The target is a UspA domain-containing protein from unclassified Nitrospirota.

Target sequence: MFRTILVPTDFSSCSRKAYDKAAELAVRFDGKIILMTVVDQRILDSAGRLGLGTKRTVEAAALKETKRLFTRFVKALRDRGRIREEAIVFGAPDAEIAKKAREIRADLIVMGSHGKTGPIDYVLFGSTAEKIVRMTPCPVLTVPL

Starting binder sequence: MKLKLKKGSPGLEEVLKEISSKIDKAKSLTLEKKDDYLTVNVIKKDGESFRLYFPDEKSLKEFLKKTIAVVEV

Structure prediction before any mutation:
């Protein structure tokens, strides 16, 4: 039960609470956590159209900053020994999370119900959990603020 | 414990009752069937809450024992 838990994160406090729930499950049931973040390609494409750099340079800068944030986020987590993989992927959040869940044969996806305060991502994309559950047989657990 | 079933079927009512009979940490459980997925909203007695999403009734029924474990954690 709960052998492989996928935990998407945007490094927000809500996603931290979701990680804590996943960690409790993983400890109790001797499970492993796959921690991932999705760099939203639509935001990078918009930055390129606004002349903030070439597509390649904008993506490289986003990856560098994402690695820094990911390292800081992980450093503060409980039960880090349960984390089997830390992944950064580019794309649409719902699609990439569903794809990863299928690839690792996740038993559960645990995620925050809310992103960062003022999140254009959630306003533009609607509920990510609803979209994910339509794309994969994997159940989704959301944790509110 | 408060139980609520929205847009359910008789099979889902029995699932909800079975879950509720085995859980002592939940204040309320709300099972809702949407057009193409299902949700279970959980409010625990300590105030913690979370929501589960299932792609279909079969996955919910197979998850039954896991749902109990998630509430107990």
């Amino acid at each position: 039960m709960f052998r492989t838990i996928l935990v998407p994160t945007d490094f927000s406090s809500c996603s931290r609470k979701a990680y804590d729930k996943a960690a409790e499950l993983a400890v109790r049931f001797d499970g492993k956590i796959i921690l991932m973040t999705v760099v939203d390609q639509r935001i990078l494409d918009s930055a390129g159209r606004l002349g903030l750099g070439t597509k390649r340079t904008v993506e490289a800068a986003a990856l560098k900053e994402t690695k820094r944030l990911f390292t800081r986020f992980v450093k503060a987590l409980r039960d880090r020994g349960r984390i089997r993989e830390e992944a950064i992927v580019f794309g649409a959040p719902d699609a990439e999370i569903a794809k990863k869940a299928r690839e690792i044969r996740a038993d559960l996806i645990v995620m925050g119900s809310h992103g960062k305060t003022g999140p254009i991502d959630y306003v533009l994309f609607g509920s990510t959990a609803e979209k994910i559950v339509r794309m994969t047989p994997c159940p989704v657990l959301t944790v509110p603020l | 414990m408060k139980l609520k079933l929205k847009k359910g079927s008789p099979g889902l009512e029995e699932v909800l009752k079975e879950i509720s009979s085995k859980i002592d940490k939940a204040k309320s459980l709300t099972l809702e069937k949407k057009d193409d997925y299902l949700t279970v909203n959980v409010i625990k007695k300590d105030g913690e809450s979370f929501r589960l999403y299932f792609p279909d009734e079969k996955s919910l029924k197979e998850f039954l024992k896991k749902t109990i474990a998630v509430v107990e954690v």

All structures here are modelled, and every effect on binding is a prediction that no experiment has checked.

## Trial 1: Asp36 and Phe50

Binder Asp36 forms a salt bridge with target Arg134, and binder Phe50 lies against target Lys21 and Leu141. What follows from mutating Asp36 to Gly and Phe50 to Gly?

The design ranks far below the starting baseline. Both glycines only graze the target. Losing the bridge and the ring probably costs grip, and glycine may also loosen the binder strand at 50.

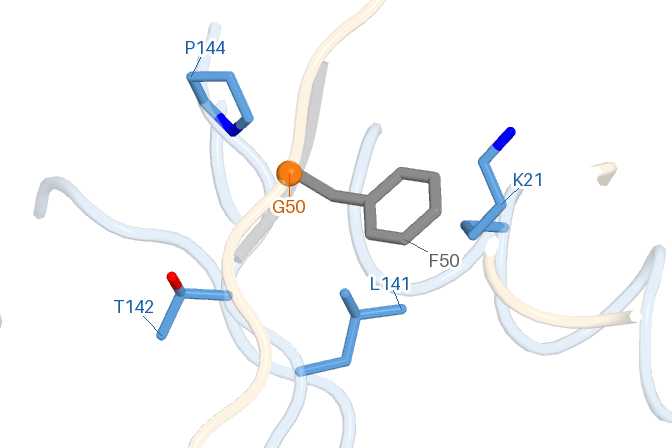
Phe50 to Gly near target Lys21 and Leu141, with the old side chain gray, the new residue orange and target residues blue. Only one of the repeated predictions is pictured each time, with dashes for its possible hydrogen bonds; a bond that most other predictions lack is treated as absent in the text.

## Trial 2: Tyr37 and Leu52

Binder Tyr37 hydrogen-bonds to target Glu130 and touches Val133, while binder Leu52 meets target Leu141. How do Tyr37 to Leu and Leu52 to Tyr fare?

Predicted binding is greatly reduced. Leu37 reaches target Val133 and Arg134 but cannot supply the hydrogen bond, and binder Asp35 replaces Asp36 in the salt bridge. Tyr52 finds no new partner, so its polar ring may be a burden.

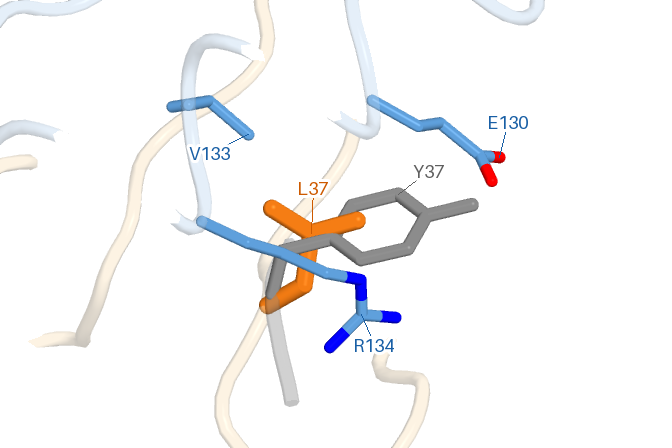
Tyr37 to Leu beside target Glu130, Val133 and Arg134.

## Trial 3: Phe50 and Val73

Binder Phe50 covers target Lys21 and Leu141, and the binder's terminal Val73 rests on target Glu24, Leu25 and Arg28. What about Phe50 to Tyr with Val73 to Asp?

This pair ranks lower. Tyr50 adds target Val143, but Asp73 hardly engages the target helix, and binder Glu48 loses its salt bridge to target Lys21. A carboxylate plausibly suits the target's nonpolar Leu25 poorly.

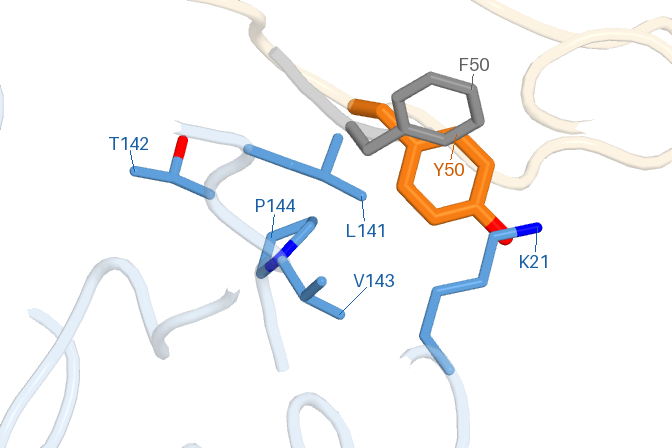
Phe50 to Tyr near target Lys21, Leu141 and Val143.

## Trial 4: Tyr37 and Ala69

With binder Tyr37 bonded to target Glu130 and binder Ala69 against target Phe29, what do Tyr37 to Asn and Ala69 to Val do?

They are predicted to impair binding. Asn37 only brushes the target and Val69 makes no lasting contact. New salt bridges from binder Lys34 and Asp35 apparently cannot offset the lost packing and the lost Asp36 bridge.

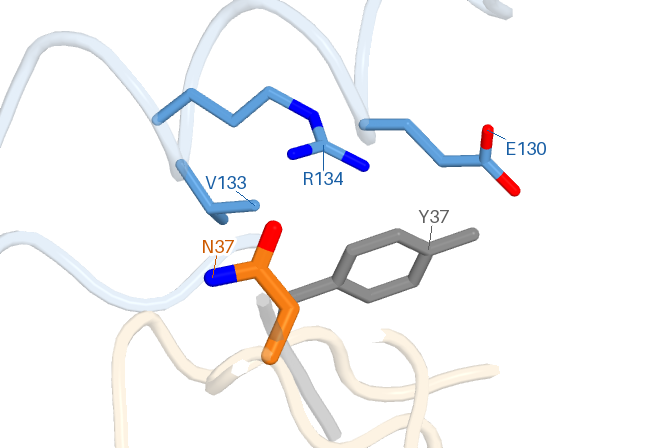
Tyr37 to Asn beside target Glu130, Val133 and Arg134.

## Trial 5: Tyr37 and Phe54

Binder Tyr37 sits on target Glu130 and Val133, and binder Phe54 on target Pro139. Where do Tyr37 to Trp and Phe54 to Ile lead?

The design ranks higher and becomes the baseline. Trp37 spans target Glu130, Val133 and Arg134, while Ile54 keeps the proline contact. Better packing may outweigh the loss of the tyrosine's hydrogen bond and binder Asp36's bridge, though either mutation could be responsible.

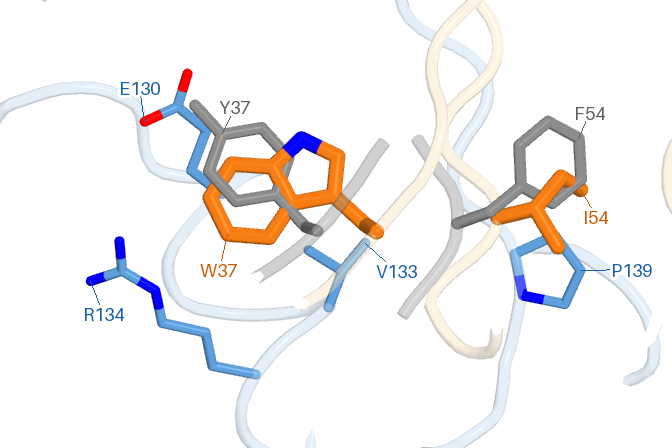
Tyr37 to Trp and Phe54 to Ile with target Glu130, Val133, Arg134 and Pro139.

## Trial 6: Leu52 and Lys66

Binder Leu52 touches target Leu141, and binder Lys66 lies along target Phe2 and Pro139. What comes of Leu52 to Trp and Lys66 to Trp?

Predicted affinity is lower. Trp52 adds target Phe2, Leu108, Pro139 and Val140, and Trp66 keeps the lysine's partners. These contacts do not explain the decline, although crowding is possible.

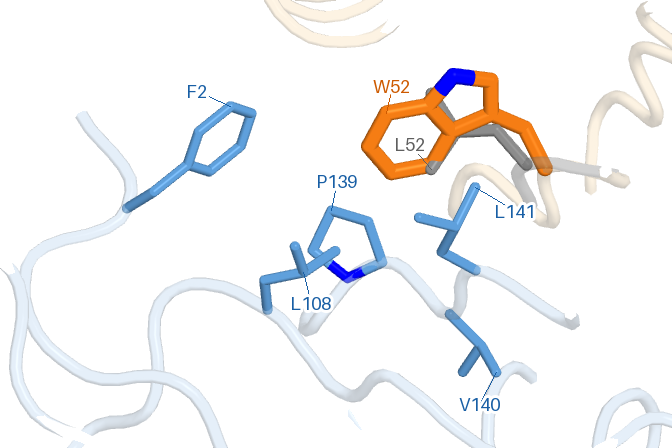
Leu52 to Trp among target Phe2, Leu108, Pro139 and Leu141.

## Trial 7: Glu48 and Pro55

Binder Glu48 pairs with target Lys21, while binder Pro55 nestles against target Val133, Pro137 and Cys138. What happens with Glu48 to Arg and Pro55 to Glu?

The design ranks far lower, and its placement on the target is uncertain. Arg48 may repel the lysine that glutamate attracted, and Glu55 would bring negative charge to a largely nonpolar patch.

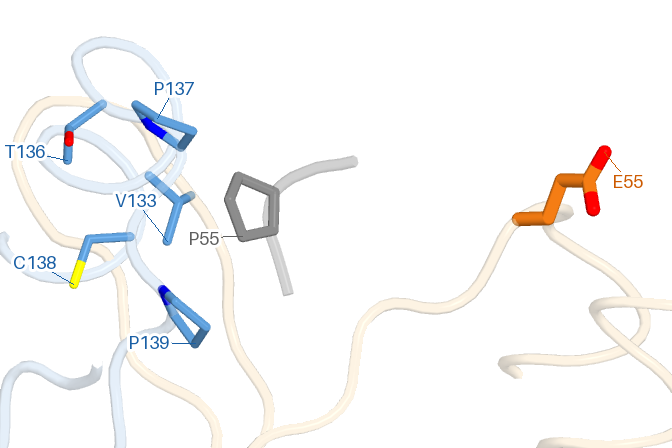
Pro55 to Glu, overlaid on the baseline's pose, near target Val133, Pro137 and Cys138.

## Trial 8: Phe50 and Val70

Binder Phe50 and Val70 both contact target Lys21 and Leu141, and the valine also meets target Phe2. How does the design take Phe50 to Ile and Val70 to Ala?

The pair is predicted to be harmful. Ile50 retains only target Leu141, and Ala70 scarcely reaches the surface. The smaller side chains probably leave this hydrophobic patch underfilled.

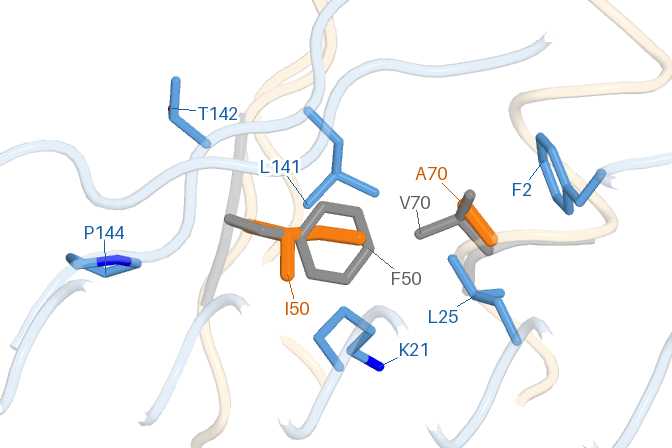
Val70 to Ala and Phe50 to Ile near target Phe2, Lys21, Leu25 and Leu141.

## Trial 9: Leu38 and Val73

Binder Leu38 has no consistent target partner, whereas binder Val73 touches target Glu24, Leu25, Arg28 and Phe29. What of Leu38 to Val and Val73 to Ile?

Predicted binding is improved, and both mutations enter the baseline. Ile73 rests on target Glu24 and Leu25, and binder Tyr53 and Phe63 pick up target Glu130 and Pro139, respectively. Subtle repacking may be the cause, but the contacts do not settle it.

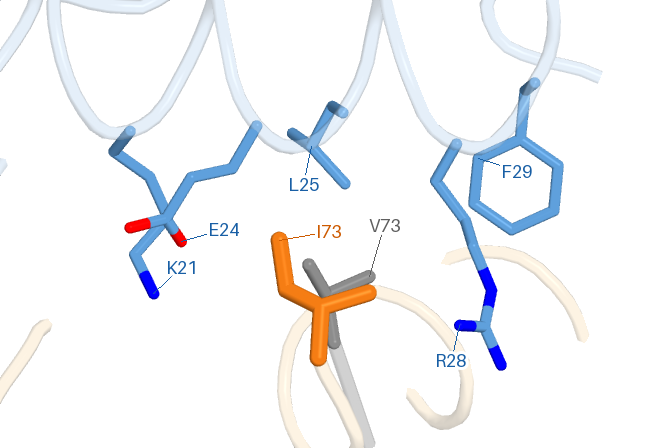
Val73 to Ile beside target Glu24, Leu25, Arg28 and Phe29.

## Trial 10: Trp37 and Pro55

Binder Trp37 covers target Glu130, Val133 and Arg134, and binder Pro55 meets target Val133 and Pro137 through Pro139. What results from Trp37 to Tyr and Pro55 to Lys?

Predicted affinity is higher, making this the baseline. Tyr37 regains its hydrogen bond to target Glu130, and Lys55 bonds to the backbone of target Arg134. Binder Lys66 gains a bond to target Met1's backbone and a salt bridge to target Asp107. These polar links plausibly repay the lost packing.

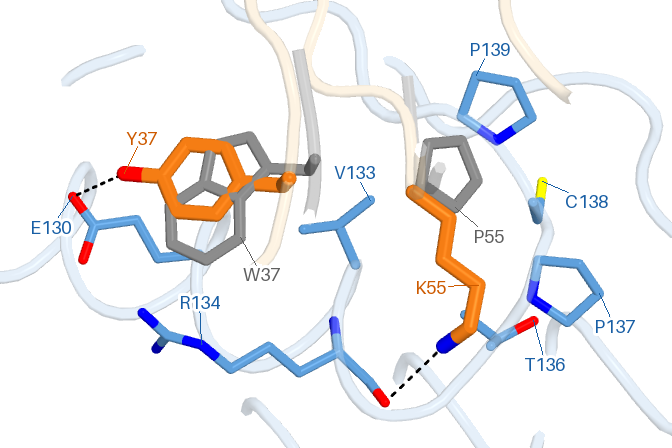
Pro55 to Lys and Trp37 to Tyr near target Glu130, Val133, Arg134 and Pro137.

## Trial 11: Arg51 and Leu52

Binder Arg51 pairs backbone to backbone with target Thr142, and binder Leu52 touches target Leu141. How do Arg51 to Glu and Leu52 to Arg compare?

They are predicted to impair binding severely, and no reliable arrangement of the complex emerges. Burying a charge at 52 could disrupt the strand pairing, though the charge reversal at 51 may contribute.

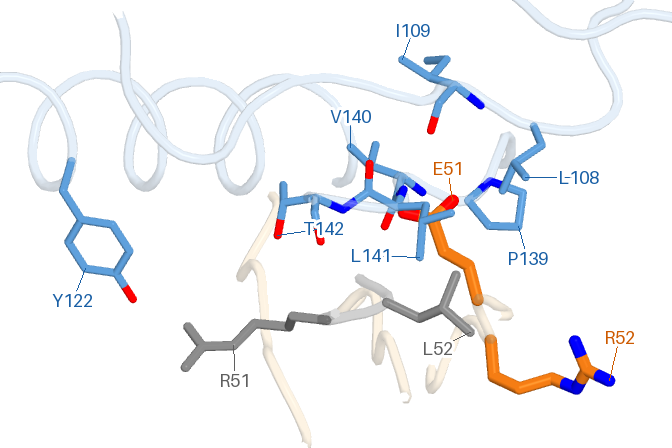
Arg51 to Glu and Leu52 to Arg, overlaid on the baseline's pose, near target Tyr122, Leu141 and Thr142.

## Trial 12: Tyr37 and Leu52

Given binder Tyr37's bond to target Glu130 and binder Leu52's contact with target Leu141, what should we expect from Tyr37 to Glu and Leu52 to His?

Predicted affinity is much lower, and the binder cannot be placed with confidence. Glu37 would likely repel the target glutamate, while histidine is a polar substitute in a hydrophobic spot.

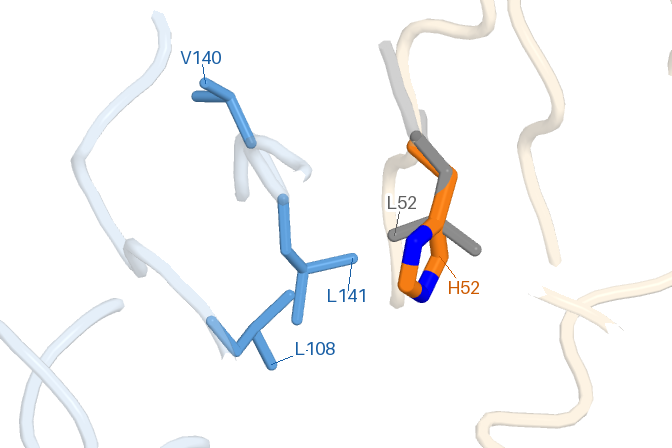
Leu52 to His, overlaid on the baseline's pose, near target Leu108, Val140 and Leu141.

## Trial 13: Lys65 and Val70

Binder Lys65 just skims target Met1, while binder Val70 sits among target Phe2, Leu25 and Leu141. What do Lys65 to Trp and Val70 to Phe bring?

The design ranks far lower. Trp65 finds no stable partner, Phe70 makes only glancing contact, and binder Lys66 loses its polar links. The ring at 70 may be too large for the space valine fills.

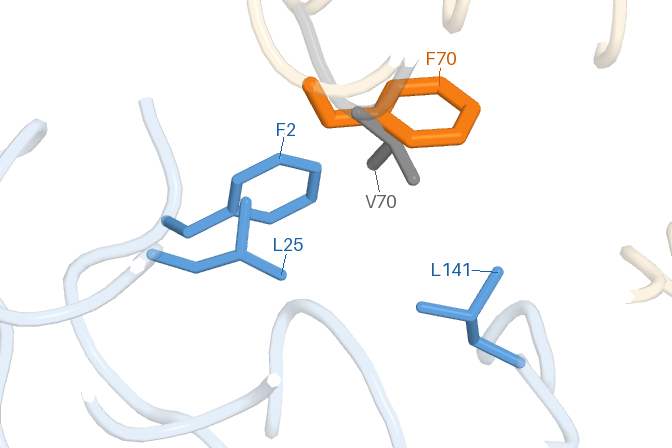
Val70 to Phe among target Phe2, Leu25 and Leu141.

## Trial 14: Phe50 and Lys55

Binder Phe50 lies on target Leu141, and binder Lys55 bonds to target Arg134's backbone. What is the effect of Phe50 to Tyr and Lys55 to Leu?

Predicted binding is sharply reduced. Tyr50 gains a hydrogen bond to target Lys21, but Leu55 merely grazes target Val133. Binder positions 55 and 66 both lose their bonds to the target backbone, which may outweigh that gain.

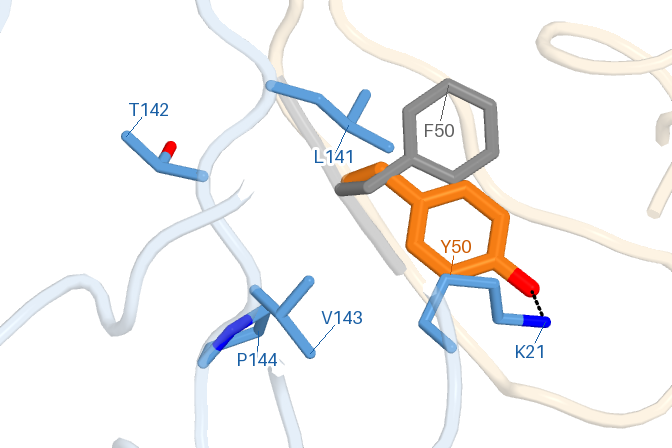
Phe50 to Tyr beside target Lys21 and Leu141.

## Trial 15: Asp36 and Arg51

Binder Asp36 bridges to target Arg134, and binder Arg51 pairs with target Thr142. Where do Asp36 to Phe and Arg51 to Lys leave us?

Predicted binding is essentially unchanged, and the baseline stays. Phe36 leans on the target arginine, perhaps making up for the bridge. Lys51 keeps both the positive charge and the backbone bond, which needs no particular side-chain group.

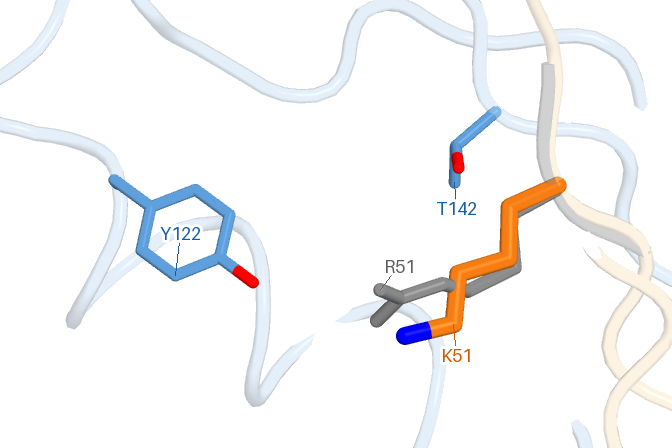
Arg51 to Lys near target Tyr122 and Thr142.

## Trial 16: Val70 and Ile73

Binder Val70 contacts target Phe2, Leu25 and Leu141, and binder Ile73 contacts target Glu24, Leu25 and Arg28. What about Val70 to Ile with Ile73 to Val?

The swap is predicted to be harmless, ranking about level, and is not carried forward. Ile70 keeps the same partners, and Val73 trades target Arg28 for Phe29. These similar branched side chains seem to fit either way round.

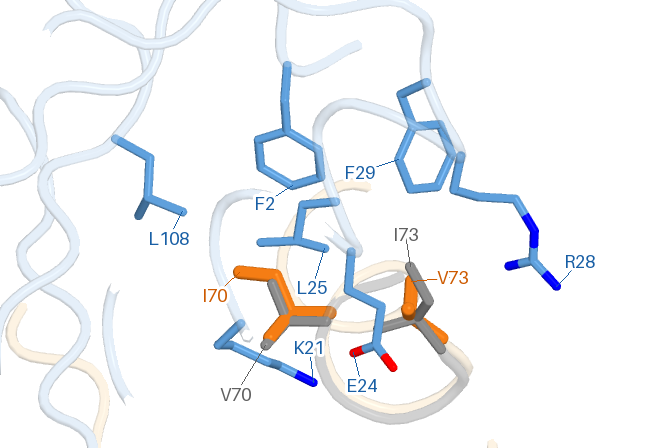
Val70 to Ile and Ile73 to Val near target Phe2, Glu24, Leu25, Arg28 and Phe29.

## Trial 17: Ile43 and Ala69

Binder Ile43 makes no regular contact with the target, and binder Ala69 touches target Phe29. How do Ile43 to Thr and Ala69 to Glu turn out?

They are predicted to be very harmful. Yet Glu69 contacts target Met1 and Phe29 and bridges to target Arg28, so the contacts offer no clear explanation. Thr43 might weaken the binder's fold, or partly burying Glu69 might be costly.

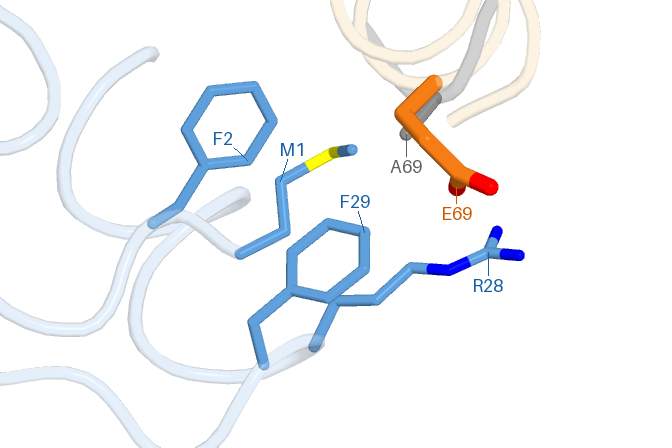
Ala69 to Glu near target Met1, Arg28 and Phe29.

## Trial 18: Tyr37 and Ala69

Binder Tyr37 engages target Glu130 and Val133, and binder Ala69 faces target Phe29. What follows Tyr37 to Trp and Ala69 to Leu?

The design ranks far below the baseline. Trp37 adds target Arg134 but forfeits the hydrogen bond, Leu69 shifts to target Phe2 and Leu25, and binder Lys66 loses its polar links. Since Trp37 was part of an earlier improvement, bulk at 69 displacing the binder helix is a plausible but unproven cause.

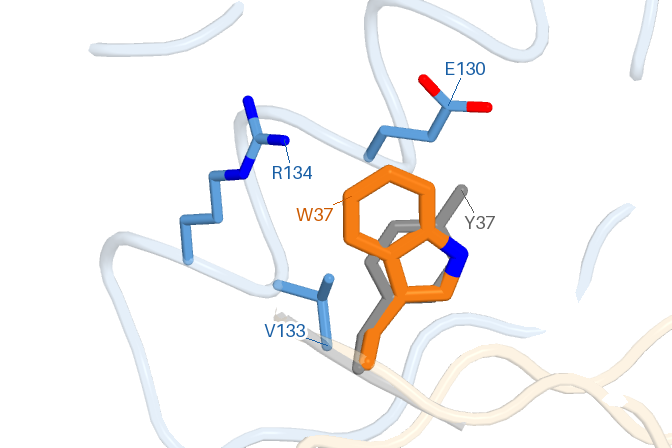
Tyr37 to Trp beside target Glu130, Val133 and Arg134.

## What this target wants

The best design comes from trial 10 and ranks far above the start, with a confidently predicted interface. It carries Leu38 to Val, Phe54 to Ile, Pro55 to Lys and Val73 to Ile.

Final sequence: MKLKLKKGSPGLEEVLKEISSKIDKAKSLTLEKKDDYVTVNVIKKDGESFRLYIKDEKSLKEFLKKTIAVVEI

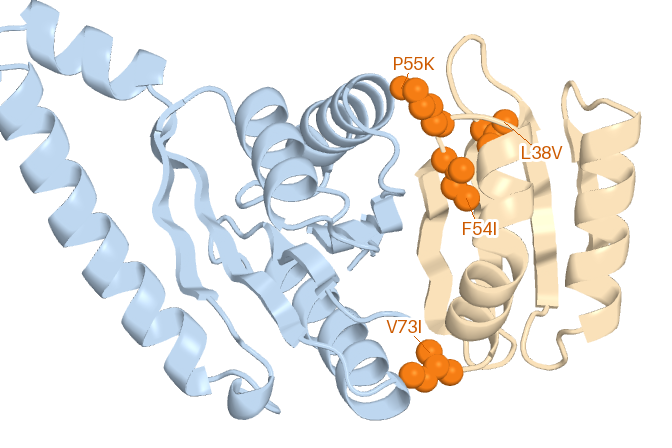
The final complex, with the target pale blue, the binder pale orange and side chains that differ from the start as orange spheres.

The predictions favor a binder strand whose backbone at 51 and 53 pairs with target Thr142 and Val140, with binder Phe50 and Leu52 covering target Leu141 and binder Tyr53 against the target helix around Val133. They also favor compact nonpolar residues facing target Phe2, Leu25 and Phe29: Ala at 69, and Val or Ile at 70 and 73.

Around that core, they favor an aromatic residue at 37, with Tyr able to bond to target Glu130, and lysines at 55 and 66 that reach the target backbone, the latter also pairing with target Asp107. The salt bridge at binder position 36 appears replaceable.

Because mutations came in pairs, advice on single positions is inference. The predictions argue against shrinking 50 or 70, bulky or polar residues at 52, enlarging 69, an aromatic ring at 70, positive charge at 48, and acids at 37, 55 or 73. Added contacts alone do not ensure higher predicted affinity.